The target was a bacterial type II toxin-antitoxin system HicB family antitoxin: MDRRTYTVLLEPDPERGGFTATVPAIPEVVTEGDDETHALAMAREAIELYLRYADEKGLPLPVEPEPFRLAVVEVNVEALAAAE

The starting antibody Fv, numbered sequentially along each chain, was: VH: QVQLQQSDAELVKPGASVKISCKASGYTSISSITHWAKQKPEQGLEWIGYIRPNNGDTKYNEKFKGKATLTADKSSSTAYMQLNSLTSEDSAVYFCKRNPKDHWGQGTTLTVSS VL: DIQMTQSPASLSVSVGETVTITCRASENAGFFVAWYQQKQGKSPQLLVYAADRLADGVPSRFSGSGSGTQYSLKINSLQSEDFGSYYCQHNFFLLLTFGGGTRLEIK

Folding the sequences together gives this model.
Amino acid sequence: MDRRTYTVLLEPDPERGGFTATVPAIPEVVTEGDDETHALAMAREAIELYLRYADEKGLPLPVEPEPFRLAVVEVNVEALAAAE
Amino acid sequence: QVQLQQSDAELVKPGASVKISCKASGYTSISSITHWAKQKPEQGLEWIGYIRPNNGDTKYNEKFKGKATLTADKSSSTAYMQLNSLTSEDSAVYFCKRNPKDHWGQGTTLTVSS
Amino acid sequence: DIQMTQSPASLSVSVGETVTITCRASENAGFFVAWYQQKQGKSPQLLVYAADRLADGVPSRFSGSGSGTQYSLKINSLQSEDFGSYYCQHNFFLLLTFGGGTRLEIK
């Protein structure tokens, strides 16, 4: 059994709840879910279907050789806020 | 709550062009996709293509390549579809819709009449 | 490209009846099938997404089912507000395909 991992980005929806799920290695995959668990399940199904499609069509299979890393940076925006 | 407001109905002559707008208000996801669809009277829906408003990336149904051009203005949260070289076959209601979280505009009726 | 073949094209039924509308996909569509209701002169409204999940606010008399190439929308105990047109839709990695539609009319 060949197992692969893909980073899934979960964007919360502040109006309706739940999440939008996107996959950086596979921009064609955009799904949603009612909560985090559901959104990840939908993303997994979409990724698996996409990989099957890519294999059947002889397209390169997307790979994510190393996990994405999340970081937060603080920036100074005083120049943007200055009156012009 | 996302709402999509499309521009008013258009009555145009064959050979002209038209530009239909779809303005989003309320929260919109960075990941959202704006799709466009065509529906002739008493007929089904036909997908035209999509645009990613955040970066302008597009994809078209082959049937509509050369007929439709999709653009977006990120600062006004407005997507546009231009239809060129109009014929009576282009007379239809055109919808925009957003994915995910399915939202539809109210539709824009285009009538191409000699 | 996946084609969605929807049947029947029209139905004439009475309030209280149960109906089933089907879509056949030309290839495996997974669970990326949605169902829409469209009233005359209005935009489509989502009923079912992910093949079998009801959209918010949709009455429980609606249900979706299916996998692979066979998908169905079932409406139990039709109400007067259920008459209109119904469409299946496949989302194939942002490429959308609609079924031909089913017009549901009062008998």

Every structure and every verdict on binding here came from computation rather than measurement.

The first mutant combined heavy-chain G26S with light-chain F32I and Y49F. The glycine had grazed target E15, the phenylalanine had rested against target T31, E45, A46 and L49, and the tyrosine had hydrogen-bonded to target D34. The mutant was predicted to engage the target about as tightly as the parent sequence, the best design so far, which stayed unchanged. Isoleucine only brushed target T31, and the tyrosine's hydrogen bond was gone. The contacts did not explain why these losses were tolerated.

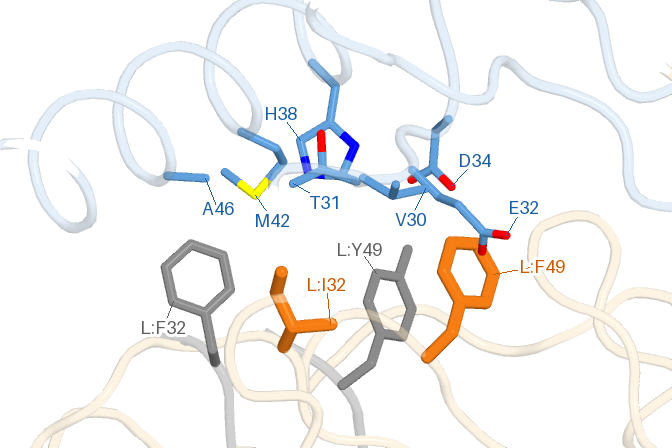
Light-chain F32I and Y49F near target T31, D34 and A46, with old side chains gray, new ones orange and target residues blue. Throughout, dashed lines are the polar contacts of just the one model drawn; the discussion ignores those that don't recur across predictions.

Heavy-chain I30N came with light-chain F31P and F93S. The isoleucine's backbone had bonded to target E11, while light-chain F31 had lain on target M42 and E45, and light-chain F93 on target E28, V29, L49 and Y50. Given these edits, the mutant was expected to fall short of the parent sequence in binding, and was dropped. The pose shifted, proline scarcely reached target L49, and serine held only target E28. Losing both aromatic faces probably mattered, though no edit was isolated.

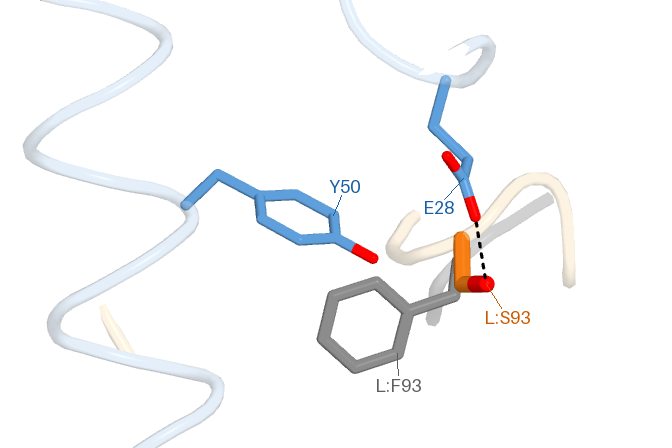
Light-chain F93S near target E28 and Y50, with the old binder superposed on the new pose.

Next came heavy-chain S31Y with light-chain A29V and F31S. The old serine had hydrogen-bonded to target E11, the alanine had grazed target L49, and the phenylalanine had covered target M42 and E45. This mutant was predicted to bind more avidly than the parent sequence and replaced it. Tyrosine lay against target T22, valine still only grazed target L49, and the new serine bonded to target E45 through both backbone and hydroxyl. Either the packing on the strand or the polar partner for the helix's glutamate could have helped.

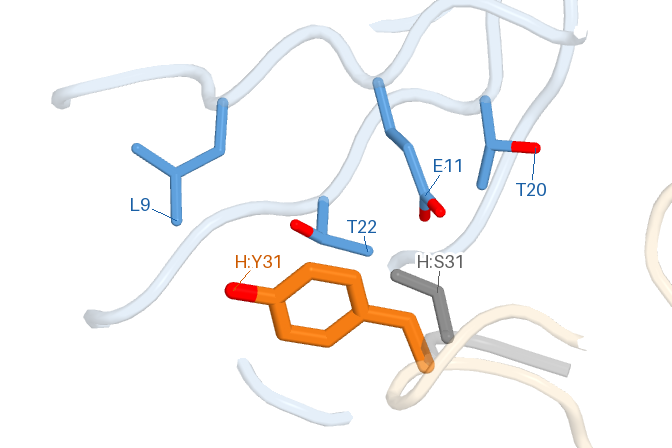
Heavy-chain S31Y beside target L9, E11, T20 and T22.

Light-chain S31H then changed that CDR-L1 serine bonded to target E45. The binder bearing it was modelled as engaging the target about as tightly as the parent sequence, so serine stayed. Histidine kept both hydrogen bonds and leaned on target M42, while CDR-L3 lost contact with target Y53 and V29. Extra bulk here apparently brought no net benefit.

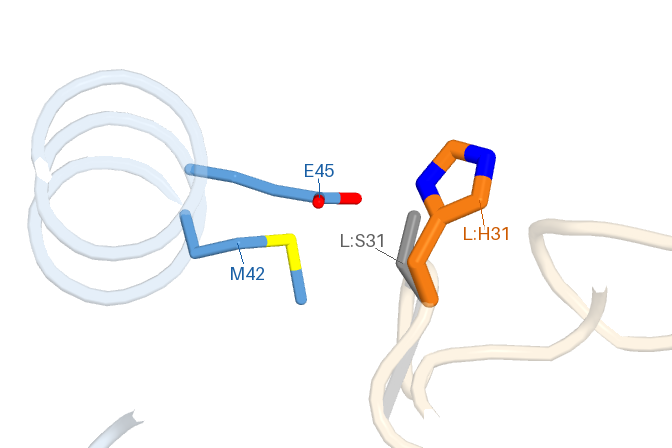
Light-chain S31H beside target M42 and E45.

Light-chain G30Y, S31V and F93Q were tried together. The glycine had sat lightly against target E45 and L49, the serine had bonded to target E45, and the phenylalanine had covered target V29, L49 and Y50. The mutant was expected to fall far short of the parent sequence in binding and was discarded. It could not be placed reliably, so its contacts were unknown. Crowding at the glycine's position, the missing hydroxyl and an amide on a hydrophobic patch were all plausible causes.

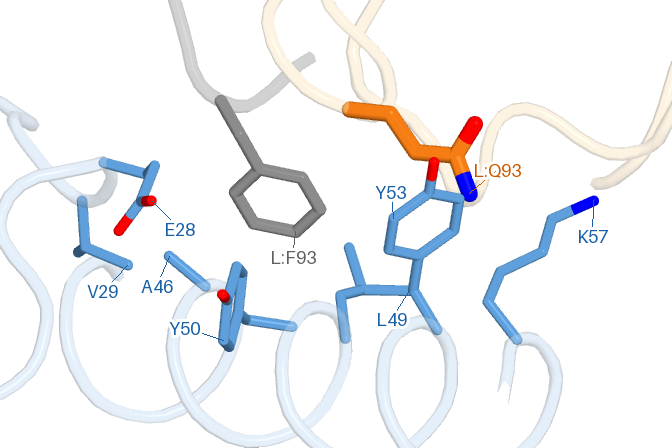
Light-chain F93Q, superposed on the earlier design's pose, near target V29, L49, Y50 and Y53.

Heavy-chain S29E replaced a CDR-H1 serine that had hydrogen-bonded to target E11. The mutant was predicted to bind about as well as the parent sequence and was not kept. Glutamate lay along target E11 and bonded to target T20, but approached the like charge of target D13. Repulsion may have cancelled the gain.

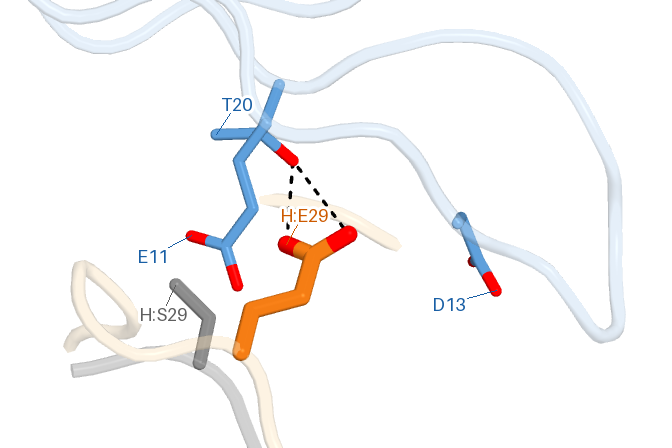
Heavy-chain S29E among target E11, D13 and T20.

Heavy-chain K101H altered a CDR-H3 lysine that had formed a salt bridge with target E32, bonded to the backbone of target G17 and touched target D13 and R16. The resulting binder was computed to engage the target about as tightly as the parent sequence, and lysine remained. Histidine hydrogen-bonded to target D13, T20 and E32, suggesting that one polar network could stand in for another.

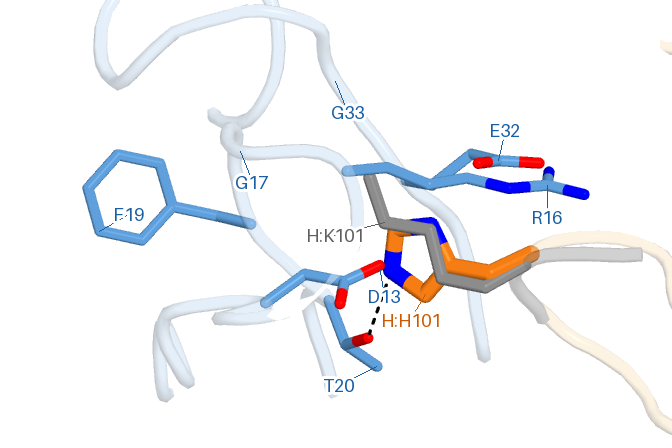
Heavy-chain K101H among target D13, R16, T20 and E32.

Another mutant carried light-chain S31R, A50W and R53Q. The serine had bonded to target E45, the alanine had just reached target M42, and the old arginine had held target D34 and H38. Given these edits, it was expected to roughly equal the parent sequence in binding, and none was retained. The new arginine paired with target E45 and tryptophan covered target E32, H38 and M42, but glutamine found no lasting partner. The gains and losses may have balanced.

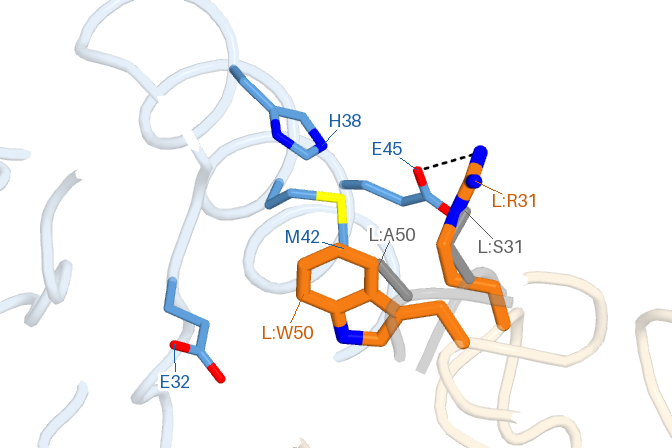
Light-chain S31R and A50W near target E32, H38, M42 and E45.

Heavy-chain N99R changed a CDR-H3 asparagine that had made no consistent contact with the target. The mutant was predicted to bind more avidly than the parent sequence and was carried forward. Arginine formed a salt bridge with target D13, bonded to target T20 and lay against target E32, while heavy-chain K101 gained a salt bridge to target D34. A long cationic side chain seemed to suit this acidic sheet, despite the nearby target R16.

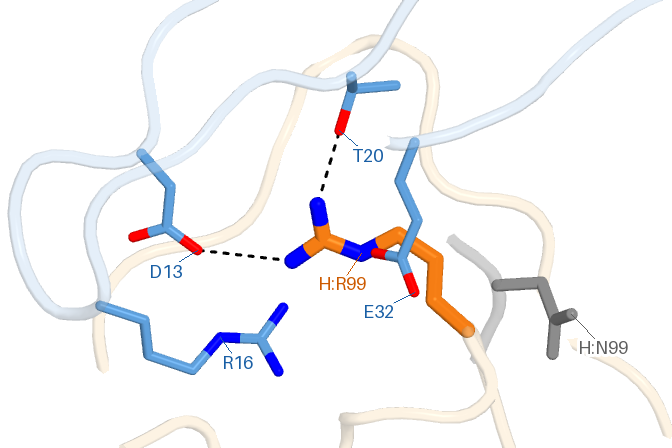
Heavy-chain N99R among target D13, R16, T20 and E32.

Heavy-chain R52L replaced the CDR-H2 arginine that had rested on target P27 and hydrogen-bonded to its backbone. The binder bearing leucine was modelled as engaging the target less tightly than the parent sequence, so arginine stayed. Leucine made no stable contact, presumably because it was too short to reach that loop and had no side-chain donor for the carbonyl.

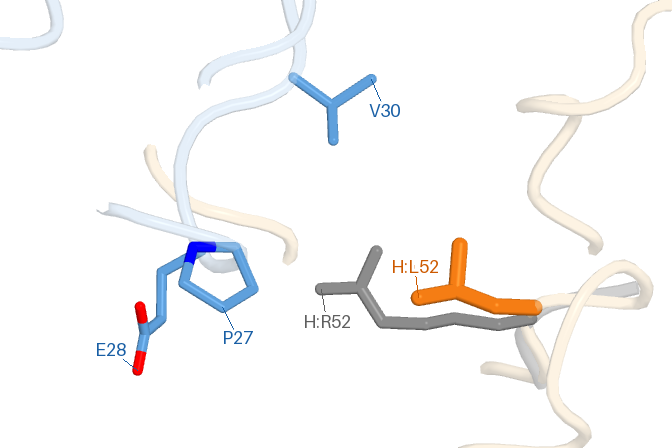
Heavy-chain R52L near target P27, E28 and V30.

Heavy-chain P100R exchanged a CDR-H3 proline that by then only brushed target E32. Given this edit, the mutant was expected to about match the parent sequence in binding, and was set aside. Arginine formed salt bridges with target E32 and D34, while heavy-chain R99 lost its bond to target T20. With basic residues already on either side, another charge may have had little to add.

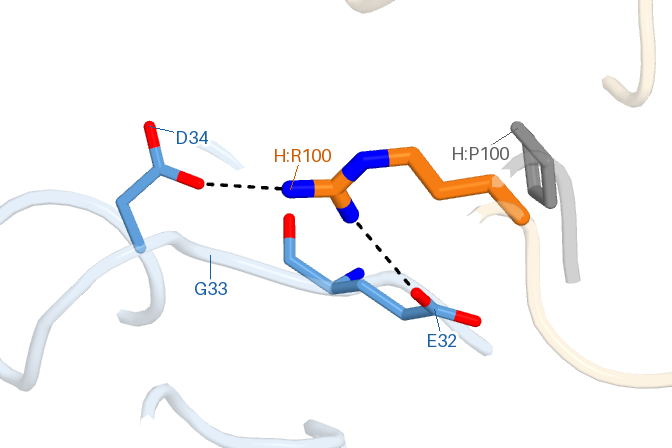
Heavy-chain P100R beside target E32, G33 and D34.

Heavy-chain Y31P was combined with light-chain F32Q and L94K. The tyrosine had contacted target E11 and T22, the phenylalanine target T31, M42, E45, A46 and L49, and the leucine target E28 and V30. The mutant was predicted to bind far less avidly than the parent sequence and was rejected. No trustworthy arrangement of the complex emerged. Removing nonpolar packing at several sites at once was a likely cause, and proline may also have distorted CDR-H1.

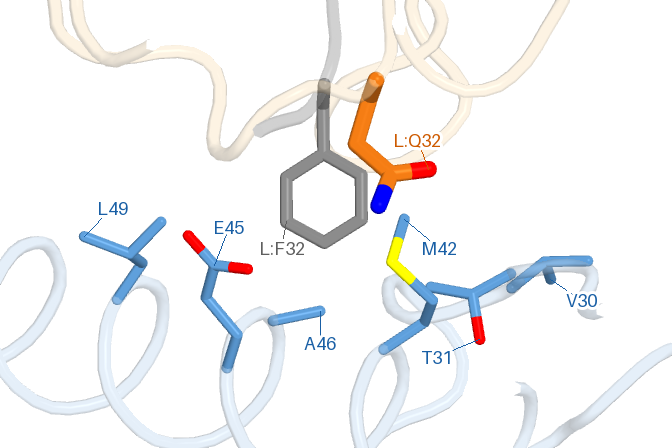
Light-chain F32Q with target T31, M42, E45, A46 and L49.

Heavy-chain Y27T and S29R came with light-chain R53Q. The tyrosine had run along target E11 through E15, the serine had bonded to target E11, and the light-chain arginine had held target D34 and H38. This binder was computed to engage the target less tightly than the parent sequence and was not adopted. The new arginine paired with target E11 and D13, but threonine kept only a backbone bond to target E15, and glutamine had no steady partner. The added salt bridges apparently could not make up for the other losses.

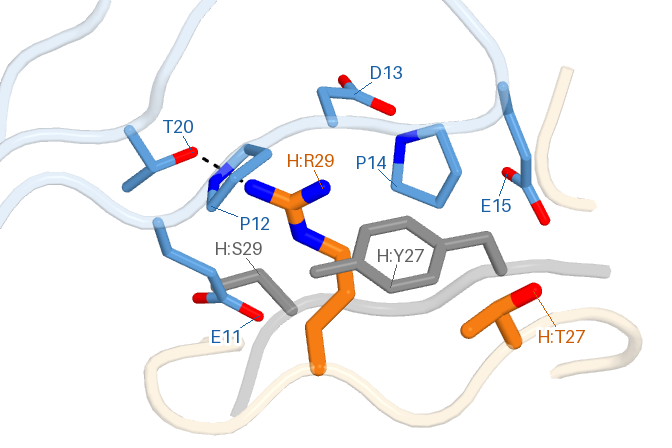
Heavy-chain Y27T and S29R along target E11 through E15 and T20.

Light-chain F93M changed the CDR-L3 phenylalanine lying against target V29, L49, Y50 and Y53. Given methionine, the mutant was expected to surpass the parent sequence in binding, and it took over that role. Methionine contacted only target Y50 and Y53, while neighbouring light-chain F92 gained contact with target Y50. A flexible side chain may have let both settle against the helix while preserving the hydrophobic character that serine and glutamine had lacked.

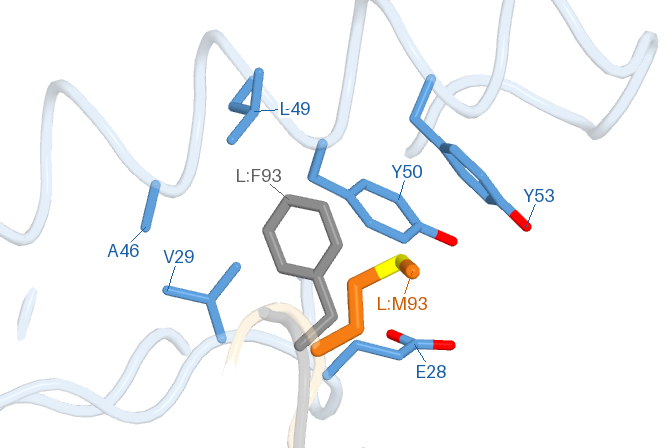
Light-chain F93M near target V29, L49, Y50 and Y53.

Heavy-chain I33W was tried with light-chain F32L and R53K. The isoleucine had grazed target V30, the phenylalanine had spanned target T31, M42, E45, A46 and L49, and the arginine had bonded to target D34 and H38. The mutant was predicted to bind less avidly than the parent sequence and was dropped. Tryptophan covered target T22 and V30, leucine kept only target T31, and lysine preserved the salt bridge but not the hydrogen bond to target H38. Heavy-chain R52 also let go of target P27. Since isoleucine at light-chain 32 had been tolerated earlier, leucine could not simply be blamed.

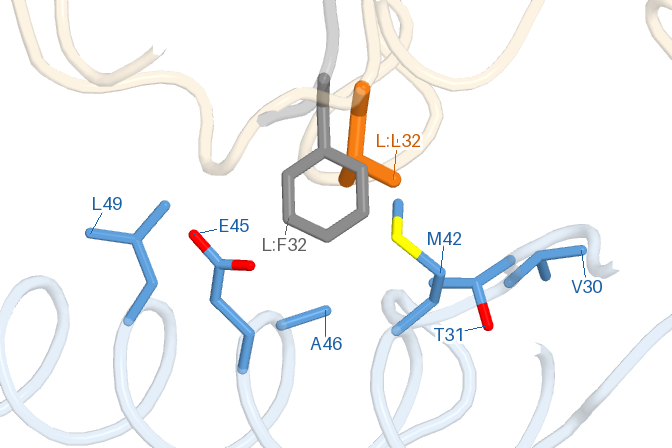
Light-chain F32L near target T31, M42, E45, A46 and L49.

Light-chain F92Y added a hydroxyl to the CDR-L3 ring resting on target L49, Y50 and Y53. The binder bearing it was modelled as engaging the target less tightly than the parent sequence, so phenylalanine stayed. Tyrosine bonded to the backbone of target L49 and Y50 but no longer packed against the target's tyrosines, and light-chain E27 lost its salt bridge to target K57. Accommodating the hydroxyl probably displaced the ring.

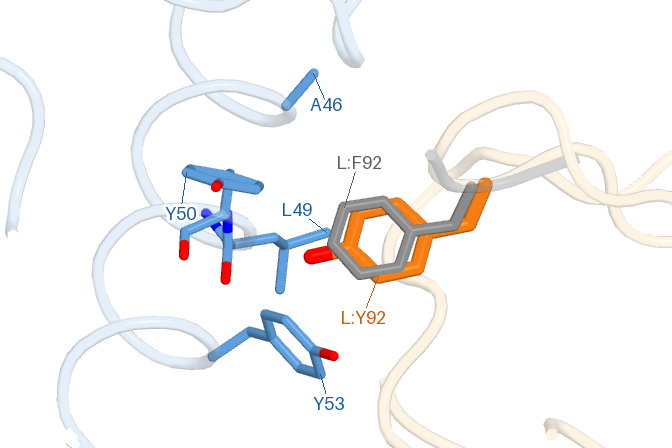
Light-chain F92Y beside target A46, L49, Y50 and Y53.

The best design overall carried heavy-chain S31Y and N99R with light-chain A29V, F31S and F93M. It was predicted to bind far better than the starting antibody, with moderate confidence in the modelled interface. Its sequence was: VH: QVQLQQSDAELVKPGASVKISCKASGYTSIYSITHWAKQKPEQGLEWIGYIRPNNGDTKYNEKFKGKATLTADKSSSTAYMQLNSLTSEDSAVYFCKRRPKDHWGQGTTLTVSS VL: DIQMTQSPASLSVSVGETVTITCRASENVGSFVAWYQQKQGKSPQLLVYAADRLADGVPSRFSGSGSGTQYSLKINSLQSEDFGSYYCQHNFMLLLTFGGGTRLEIK

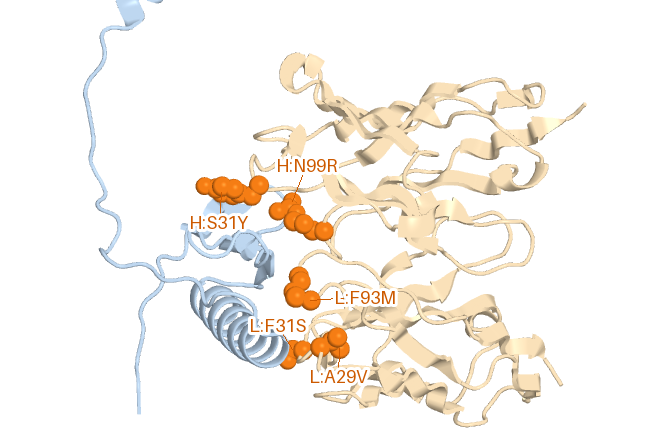
The whole final complex, with the target pale blue, the binder pale orange and side chains that differ from the start as orange spheres.

Taken together, the predictions favored hydrophobic side chains against the target's helix and well-placed donors or positive charges at its acidic residues. Target L49, Y50 and Y53 were best served by light-chain F92 and M93. Heavy-chain positions 99 and 52 favored arginine, reaching target D13 and the backbone of target P27 respectively. Single edits supported each of these choices. Combined edits pointed less firmly to aromatics at heavy-chain 27 and 31 and light-chain 32, leucine at light-chain 94, and arginine at light-chain 53. Light-chain 31 accepted serine or histidine as a partner for target E45, and heavy-chain 101 accepted lysine or histidine. The predictions argued against a hydroxyl on light-chain F92, leucine at heavy-chain 52, and combinations that put polar residues at light-chain 32, 93 or 94. Extra salt bridges alone did not reliably improve predicted binding.